# Nanobody swaps at a helix-and-loop site on NrdI

A tyrosine on a loop of the NrdI protein offers a binder a broad aromatic surface, right beside a glutamate at the end of a helix. The binder here is a 113-residue nanobody (VHH) modelled against that site. Nothing was measured in a lab: the structures, and the verdict on each change, are computed predictions.

Target sequence: MKIVYFSLTGQTRRFVKKLDLDSYEVTETNPFYRIEEDYVVVAPTYDIEVTELINDFIEYSDNQMHLKGVAGGGNLNFANLFVFTAKDLAKKYNVPMLFAFEFSGTDLDVINFKKEVDKLEHNKNS

Starting nanobody: QVQLVESGGGLVQPGRSLRLSCAASGYDISIYAMAWYRQAPGKQRELVASISSSGYTYYADSVKGRFTISRDNGKNTVYLQMNSLKPEDTAVYYCNVGNNKYWGQGTQVTVSS

The predicted pose of the binder on its target:
Amino acid sequence: MKIVYFSLTGQTRRFVKKLDLDSYEVTETNPFYRIEEDYVVVAPTYDIEVTELINDFIEYSDNQMHLKGVAGGGNLNFANLFVFTAKDLAKKYNVPMLFAFEFSGTDLDVINFKKEVDKLEHNKNS
Amino acid sequence: QVQLVESGGGLVQPGRSLRLSCAASGYDISIYAMAWYRQAPGKQRELVASISSSGYTYYADSVKGRFTISRDNGKNTVYLQMNSLKPEDTAVYYCNVGNNKYWGQGTQVTVSS
């Protein structure tokens, strides 16, 4: 399972680096990359311009067929809008919302996220 | 209830052109990626072209420069313009919404040598 992410302020990048998993960072210069393996997206909570780059990656070639879930980083001070970017992505592409964390995540968040990814890989065998 | 209906297939000589259409109903193509796949007898279904919701296109190497995917969101329709057709392009062509959920019935394209 590959980790595809976008990071504006570095918070999401720090979380993904803690996972120590194979990863791909979406930037303005590289959203049009065809992925050949199953992946999950980790997205920060920001405005439409950030979402468009993630949409461009998912919608390139047949990348959407390999998307297995979405996770989000956010701030609980947003209340009902907590991790809304990730929630919107999960709804649009009809995949599970796997996990939510604040800022760059805790060590417990890293452990729990890896458990969610493992569940996806196990269910794929069912 | 989502339906995708392909049309415009037929029998043509090599070097000629066809334009395929995919009319969608019950589904707003303006917010989703759209794709054309093809399947020749005895082969796996393969991606031919895709167009993102923002209009960015992808083409398989075998059709690049000859085929053009486009969309008309006002008509809820996706097109595949196929120029300089070759016998190797003979297949059933399928419209798809970027996932494994919604497929059309397919339209036959036959390029006779």

Numbering is sequential along each chain and follows no antibody scheme. The tyrosine and glutamate are the target's Y60 and E59. Around them lie target F32, R34, S61 and D62 in loops, and D56, Q64, M65 and K92 in helices.

At the start, the binder's CDR2 hydrogen-bonds through S53 to target E59, S54 to target D56 and Y58 to target R34, while its Y56 rests on target F32 and Y60. CDR1 reaches target E59 and K92, and CDR3 and the framework cover target S61, D62 and M65. Every swap is in the binder, and each mutant is compared with the reference, the best design up to that point.

## 1. S52T and T57P

This pair of CDR2 swaps outperforms the starting design in silico. Binder S52 only grazes target E59, whereas threonine, with its extra methyl group, packs against it. Position 57 goes from no steady contact to a light touch on target Y60, and proline may also stiffen the backbone between binder Y56 and Y58. Either swap could be responsible, and both enter the reference.

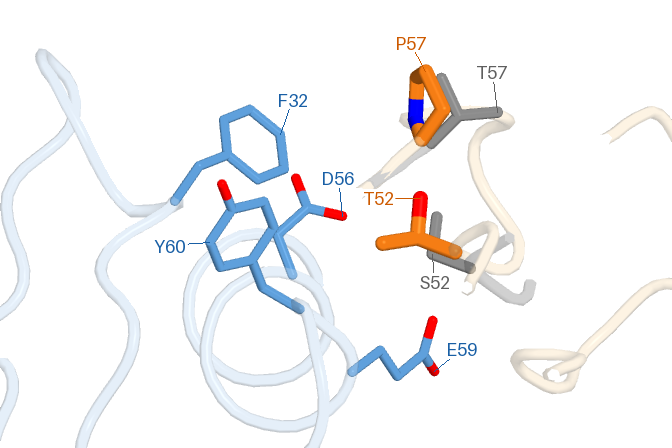
S52T and T57P by target F32, D56, E59 and Y60, with old side chains gray, new ones orange and target residues blue. Here and below, any dashes link polar atoms that lie close in one sampled model; the discussion ignores those that don't recur across predictions.

## 2. S54N and Y56L

Two further CDR2 swaps give a large predicted loss, and the reference stands. The mutant cannot be placed on the target with confidence, so only the old contacts can be read. Binder S54 hydrogen-bonds to target D56, and binder Y56 lies against target F32 and Y60. Asparagine changes the reach of the hydrogen-bond donor and leucine removes the ring, and either might be costly.

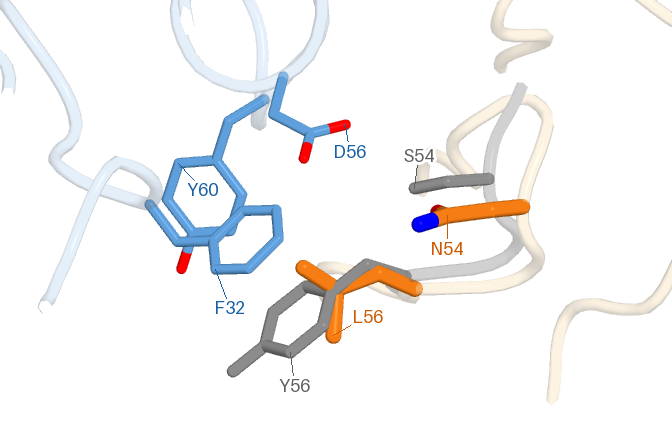
Y56L and S54N, laid onto the reference pose, near target F32, D56 and Y60.

## 3. S50D and G98E

With new acids in CDR2 and CDR3, the mutant underperforms in silico and is set aside. Binder D50 keeps the serine's hydrogen bond to the backbone of target S61 and also packs on that residue. Binder E98 lies against target E59 and Q64, where glycine only brushed Q64. Contact increases, but placing carboxylates near an already acidic stretch of the target may cost more than the packing returns.

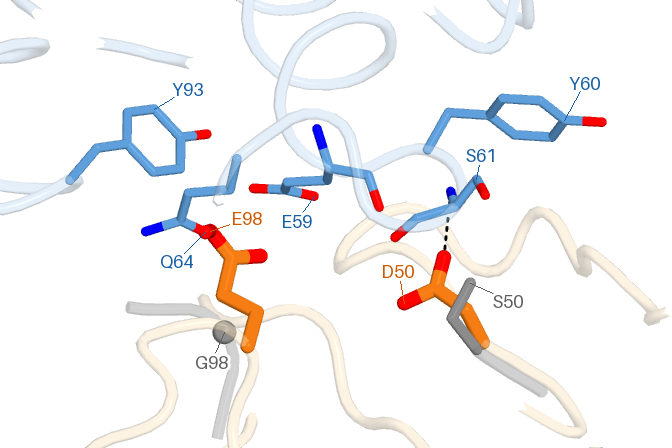
S50D and G98E with target E59, Y60, S61, Q64 and Y93.

## 4. S54A

On its own, this CDR2 swap produces a large predicted loss. No reliable pose remains. Alanine differs from serine only in lacking the hydroxyl, the group suited to donating a hydrogen bond to target D56. That bond therefore appears to be an anchor of the modelled interface, and the reference keeps S54.

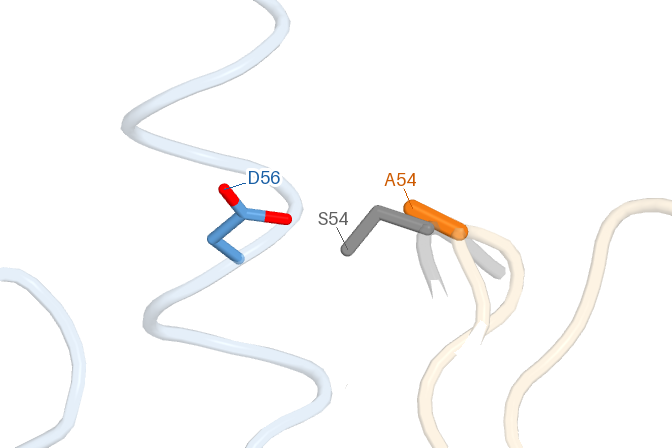
S54A beside target D56.

## 5. S54D and N100K

Swapping these CDR2 and CDR3 residues underperforms by a wide margin in silico, and neither change is kept. The model finds no convincing placement. Aspartate at binder position 54 would face target D56 with a like charge in place of a donor. Binder N100 only skims target M65 in the reference, so position 54 is the likelier cause, though the lysine is not tested separately.

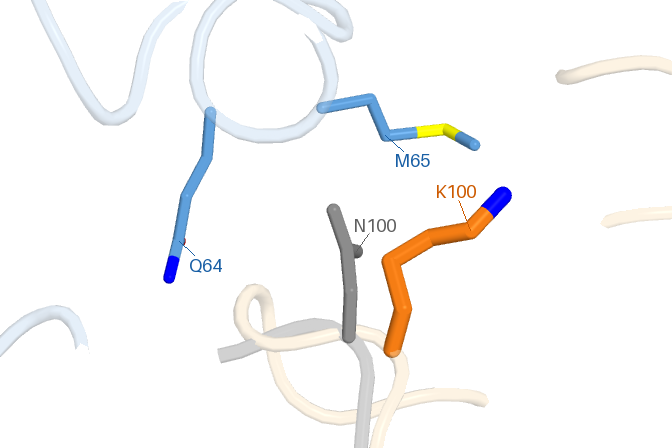
N100K, laid onto the reference pose, near target Q64 and M65.

## 6. A33L and Y58F

The result of this CDR1 and CDR2 pairing is a large predicted loss, leaving the reference unchanged. The mutant's position on the target is uncertain. Binder A33 sits against target E59, where leucine may be too bulky. Binder Y58 packs along target R34, Y60 and S61 and hydrogen-bonds to R34, a bond that the phenylalanine side chain cannot make. This mutant alone cannot separate the two effects.

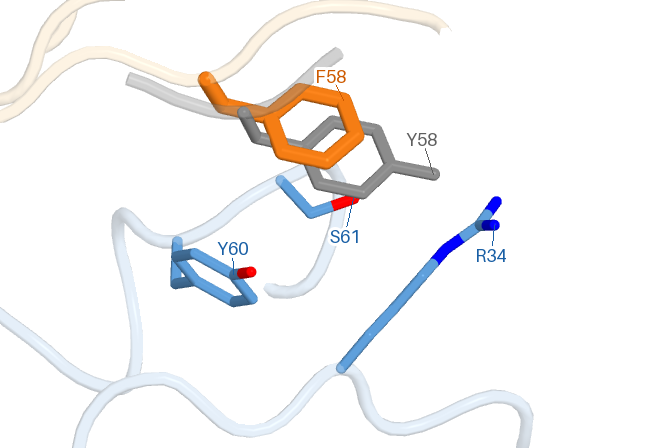
Y58F with target R34, Y60 and S61.

## 7. S54D and P57N

These CDR2 swaps also fall far short of the reference in silico and are dropped. No dependable pose emerges. Binder P57 has only a glancing contact with target Y60, although replacing it could loosen the loop. The simpler reading is that the mutant, like the others altered at position 54, lacks the serine that pairs with target D56.

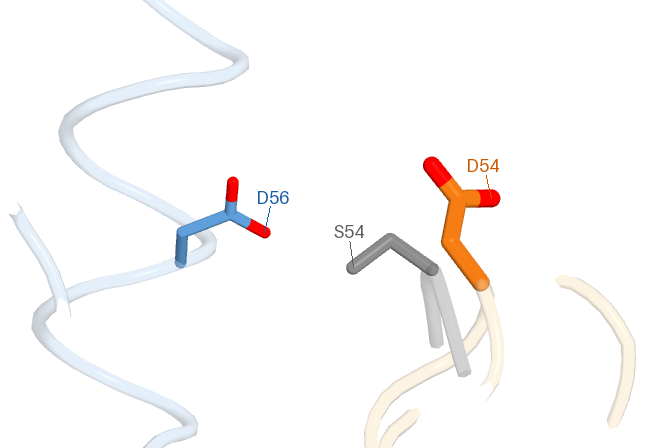
S54D, laid onto the reference pose, beside target D56.

## 8. I31Y and T52G

A predicted loss follows from these swaps in CDR1 and CDR2, so neither carries forward. Binder position 31 hydrogen-bonds to target K92 through its backbone, and tyrosine preserves that bond, but the neighbouring binder Y32 stops packing on K92. Glycine at 52 gives up most of the threonine's contact with target E59. Thinner packing at either place could explain the decline.

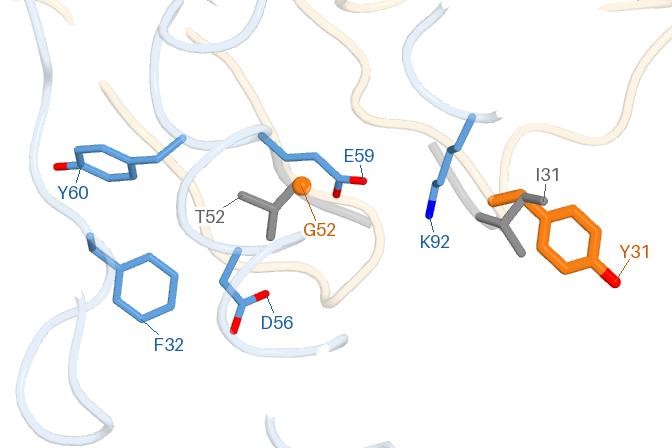
I31Y and T52G among target F32, D56, E59, Y60 and K92.

## 9. S50I

This single CDR2 swap underperforms heavily in silico. The mutant has no trustworthy pose. In the reference, binder S50 hydrogen-bonds to the backbone of target S61. Isoleucine cannot do so with its side chain, and its branched bulk probably crowds the target loop. Serine stays.

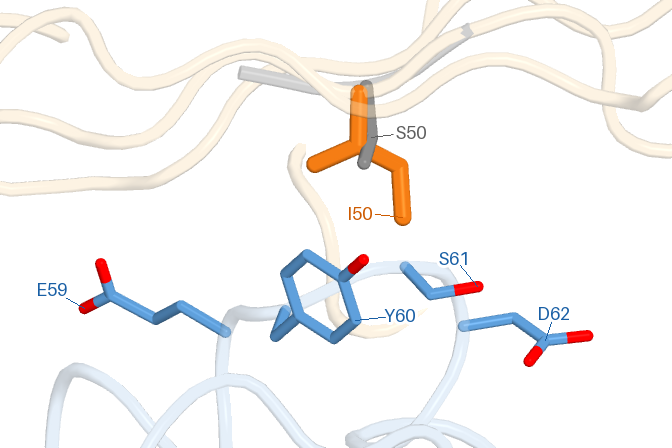
S50I, laid onto the reference pose, by target E59, Y60, S61 and D62.

## 10. P57L and Y58F

Changing these CDR2 neighbours brings a predicted loss, and the reference holds. Binder L57 touches target Y60 as lightly as proline does. Binder F58 still packs on target Y60 and S61, but loses both the hydrogen bond and the packing with target R34. The cost may come from that lost contact, from a loop no longer restrained by proline, or from both.

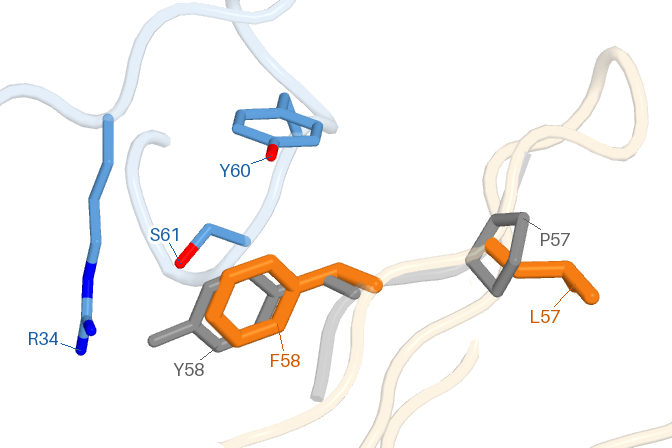
Y58F and P57L next to target R34, Y60 and S61.

## 11. N100D

This CDR3 swap yields a predicted gain and joins T52 and P57 in the reference. Binder D100 packs against target M65, which the asparagine only skims. The two side chains are nearly the same size, so a small shift of the loop may be involved. No salt bridge appears, and the contacts do not explain why a negative charge would help.

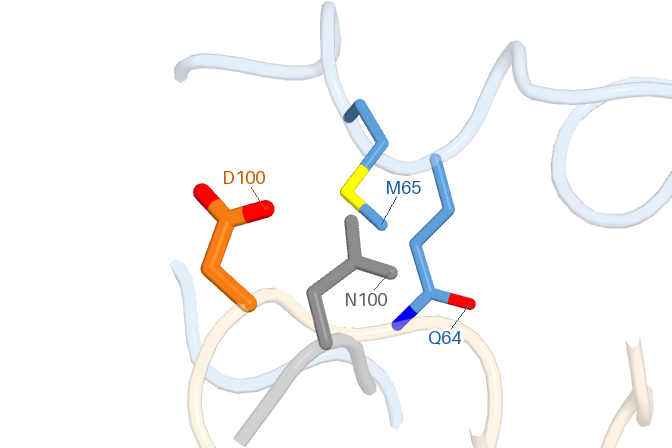
N100D near target Q64 and M65.

## 12. N96L and N99D

Replacing two more CDR3 asparagines causes a large predicted loss, so both are retained. The model cannot settle on a pose. In the reference, binder N96 lightly touches target M65, and binder N99 brushes target Q64 and M65. Such faint contacts do not account for the result. The asparagines may help shape CDR3, or a second acid beside binder D100 may be unfavourable.

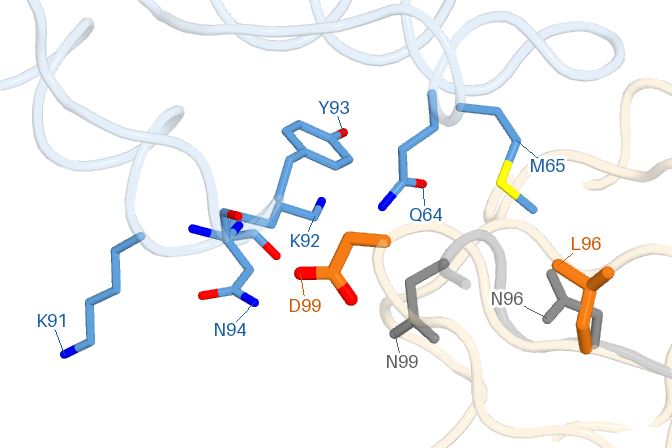
N99D and N96L, laid onto the reference pose, with target Q64, M65, K91, K92, Y93 and N94.

## 13. G98F

The mutant with a ring at this CDR3 position underperforms in silico and is not kept. Binder F98 retains the glycine's backbone hydrogen bond to target Q64 and adds packing on target S61. Elsewhere, however, binder Y58 stops packing on target R34. A bulky group here may nudge the binder enough to weaken the fit of CDR2.

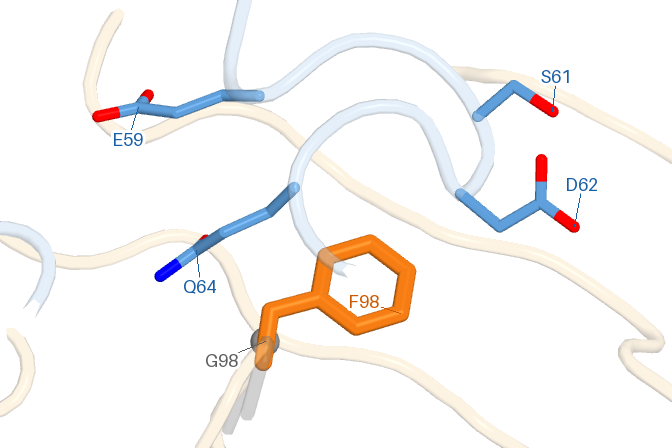
G98F with target E59, S61, D62 and Q64.

## 14. S50M

Methionine at this CDR2 position gives a large predicted loss, and S50 remains. As with isoleucine, no confident placement is found, so a flexible, unbranched chain is no remedy. Both hydrophobic replacements forfeit the side-chain hydrogen bond to the backbone of target S61, while aspartate kept that bond and a defined pose. The position seems to need a small polar group.

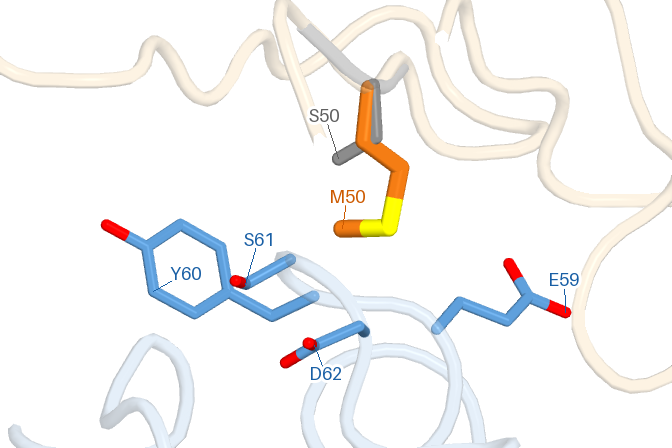
S50M, laid onto the reference pose, by target E59, Y60, S61 and D62.

## 15. A33G and Y58F

Together, these CDR1 and CDR2 swaps outperform the reference in silico, and both are carried forward. Binder G33 draws back to a light touch on target E59. Binder F58 loses the hydrogen bond to target R34 but still packs on R34, Y60 and S61. Meanwhile binder T52 gains packing on target Y60, and framework residues Y37 and W103 regain their starting contact with target M65.

Removing the methyl at 33 may let the binder seat more closely. Y58F has now appeared in both losses and a gain, which suggests that its partner swap matters and that the hydroxyl is dispensable in this setting. Neither swap is tested alone.

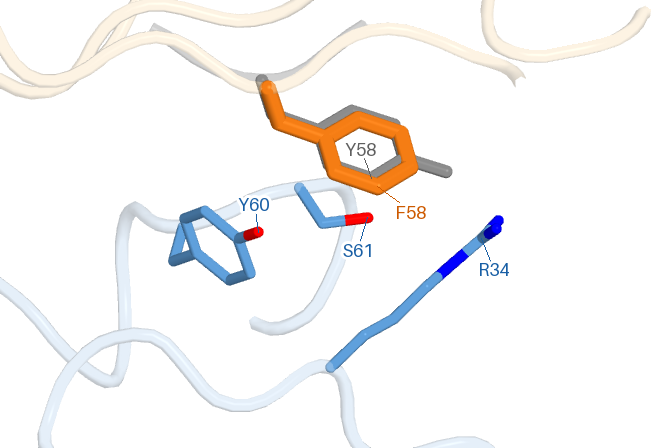
Y58F against target R34, Y60 and S61.

## 16. Y32F and F58L

This combination, again in CDR1 and CDR2, is a large predicted loss and is discarded. The binder's F32 packs on target K92 just as tyrosine does. Binder L58 keeps target Y60 and S61 but no longer reaches R34. Other packing also falls away: binder L47 from target D62, binder S50 from target S61, and binder T52 from target Y60. This pattern points toward the missing ring at 58, which may brace the surrounding contacts.

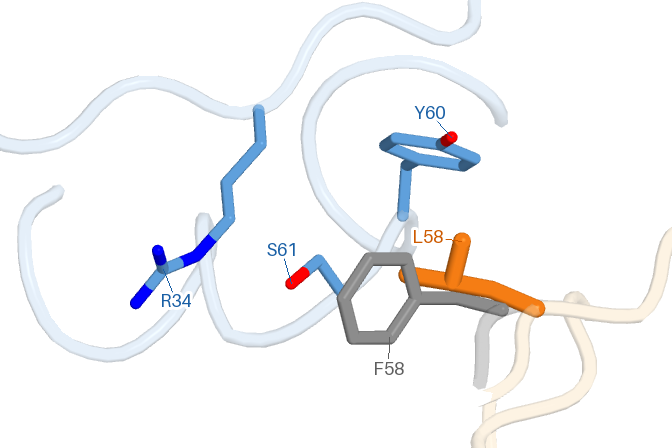
F58L with target R34, Y60 and S61.

## 17. G98A and D100K

These CDR3 swaps perform about level with the reference in silico, so it stays as it is. Binder A98 packs on target E59 and Q64, where glycine only brushes Q64 and M65. Binder K100 trades a faint touch on target M65 for packing and a backbone hydrogen bond with Q64, but comes close to the like charge of target K68.

New hydrogen bonds also link the backbone of binder G33 to target E59, and binder N96 to target Q64. Repulsion may offset the added contacts. Position 100 evidently does not need to be acidic, at least alongside A98.

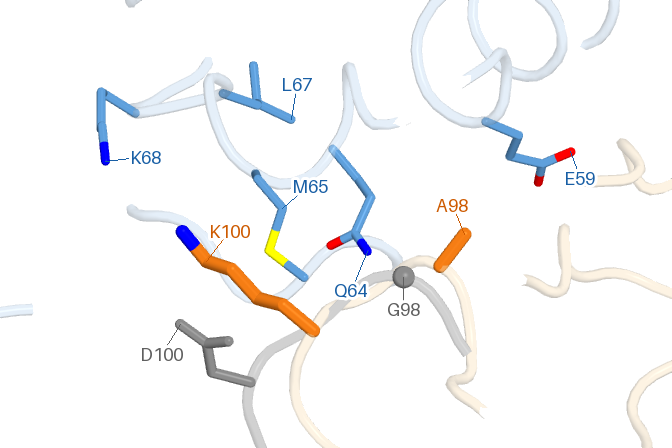
D100K and G98A, with the old binder laid onto the new pose, near target E59, Q64, M65, L67 and K68.

## 18. Y32F

Made alone, this CDR1 swap has essentially no predicted effect and is not adopted. Either ring at binder position 32 packs on target K92, so the hydroxyl seems to add little. This also points to F58L as the main source of the loss in mutant 16.

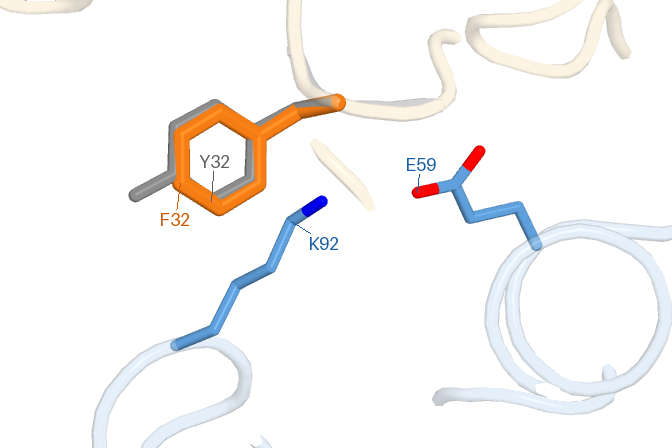
Binder Y32F near target E59 and K92.

## What this target wants from a binder

The best design is mutant 15, which carries A33G, S52T, T57P, Y58F and N100D. It far outperforms the starting nanobody in silico and has a confidently modelled interface, although real binding remains unknown.

Final nanobody: QVQLVESGGGLVQPGRSLRLSCAASGYDISIYGMAWYRQAPGKQRELVASITSSGYPFYADSVKGRFTISRDNGKNTVYLQMNSLKPEDTAVYYCNVGNDKYWGQGTQVTVSS

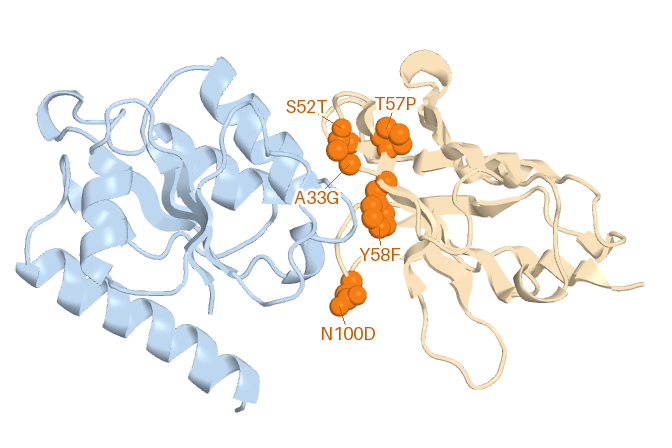
The final complex, with the target pale blue, the binder pale orange and the side chains that differ from the start as orange spheres.

The predictions favour an interface carried by CDR2. They call for serine at binder position 54, facing target D56, and at 50, facing the backbone of target S61. Binder S53 hydrogen-bonds to target E59, though it is never varied. Aromatic rings suit binder position 56, against target F32 and Y60, and 58, along target R34, Y60 and S61, with firmer evidence for 58. Threonine at 52 and proline at 57 are favoured as a pair, as are glycine at 33 and phenylalanine at 58.

Around that core, target K92 takes a backbone hydrogen bond from binder position 31 and either tyrosine or phenylalanine at 32. The binder's framework supplies L47 against target S61 and D62, and Y37 and W103 against target M65. In CDR3, the predictions lean toward glycine or alanine at 98 and prefer aspartate to asparagine at 100, without requiring a negative charge there.

They argue against replacing S54, putting hydrophobic bulk at 50, removing the ring at 58 or adding one at 98. Leucine at 33, acids at 50 and 98, and changes to N96 and N99 are also suspect, though each is seen only in a pair of swaps. Extra contact is not in itself a predicted gain here, so any addition should leave the CDR2 hydrogen bonds and ring packing intact.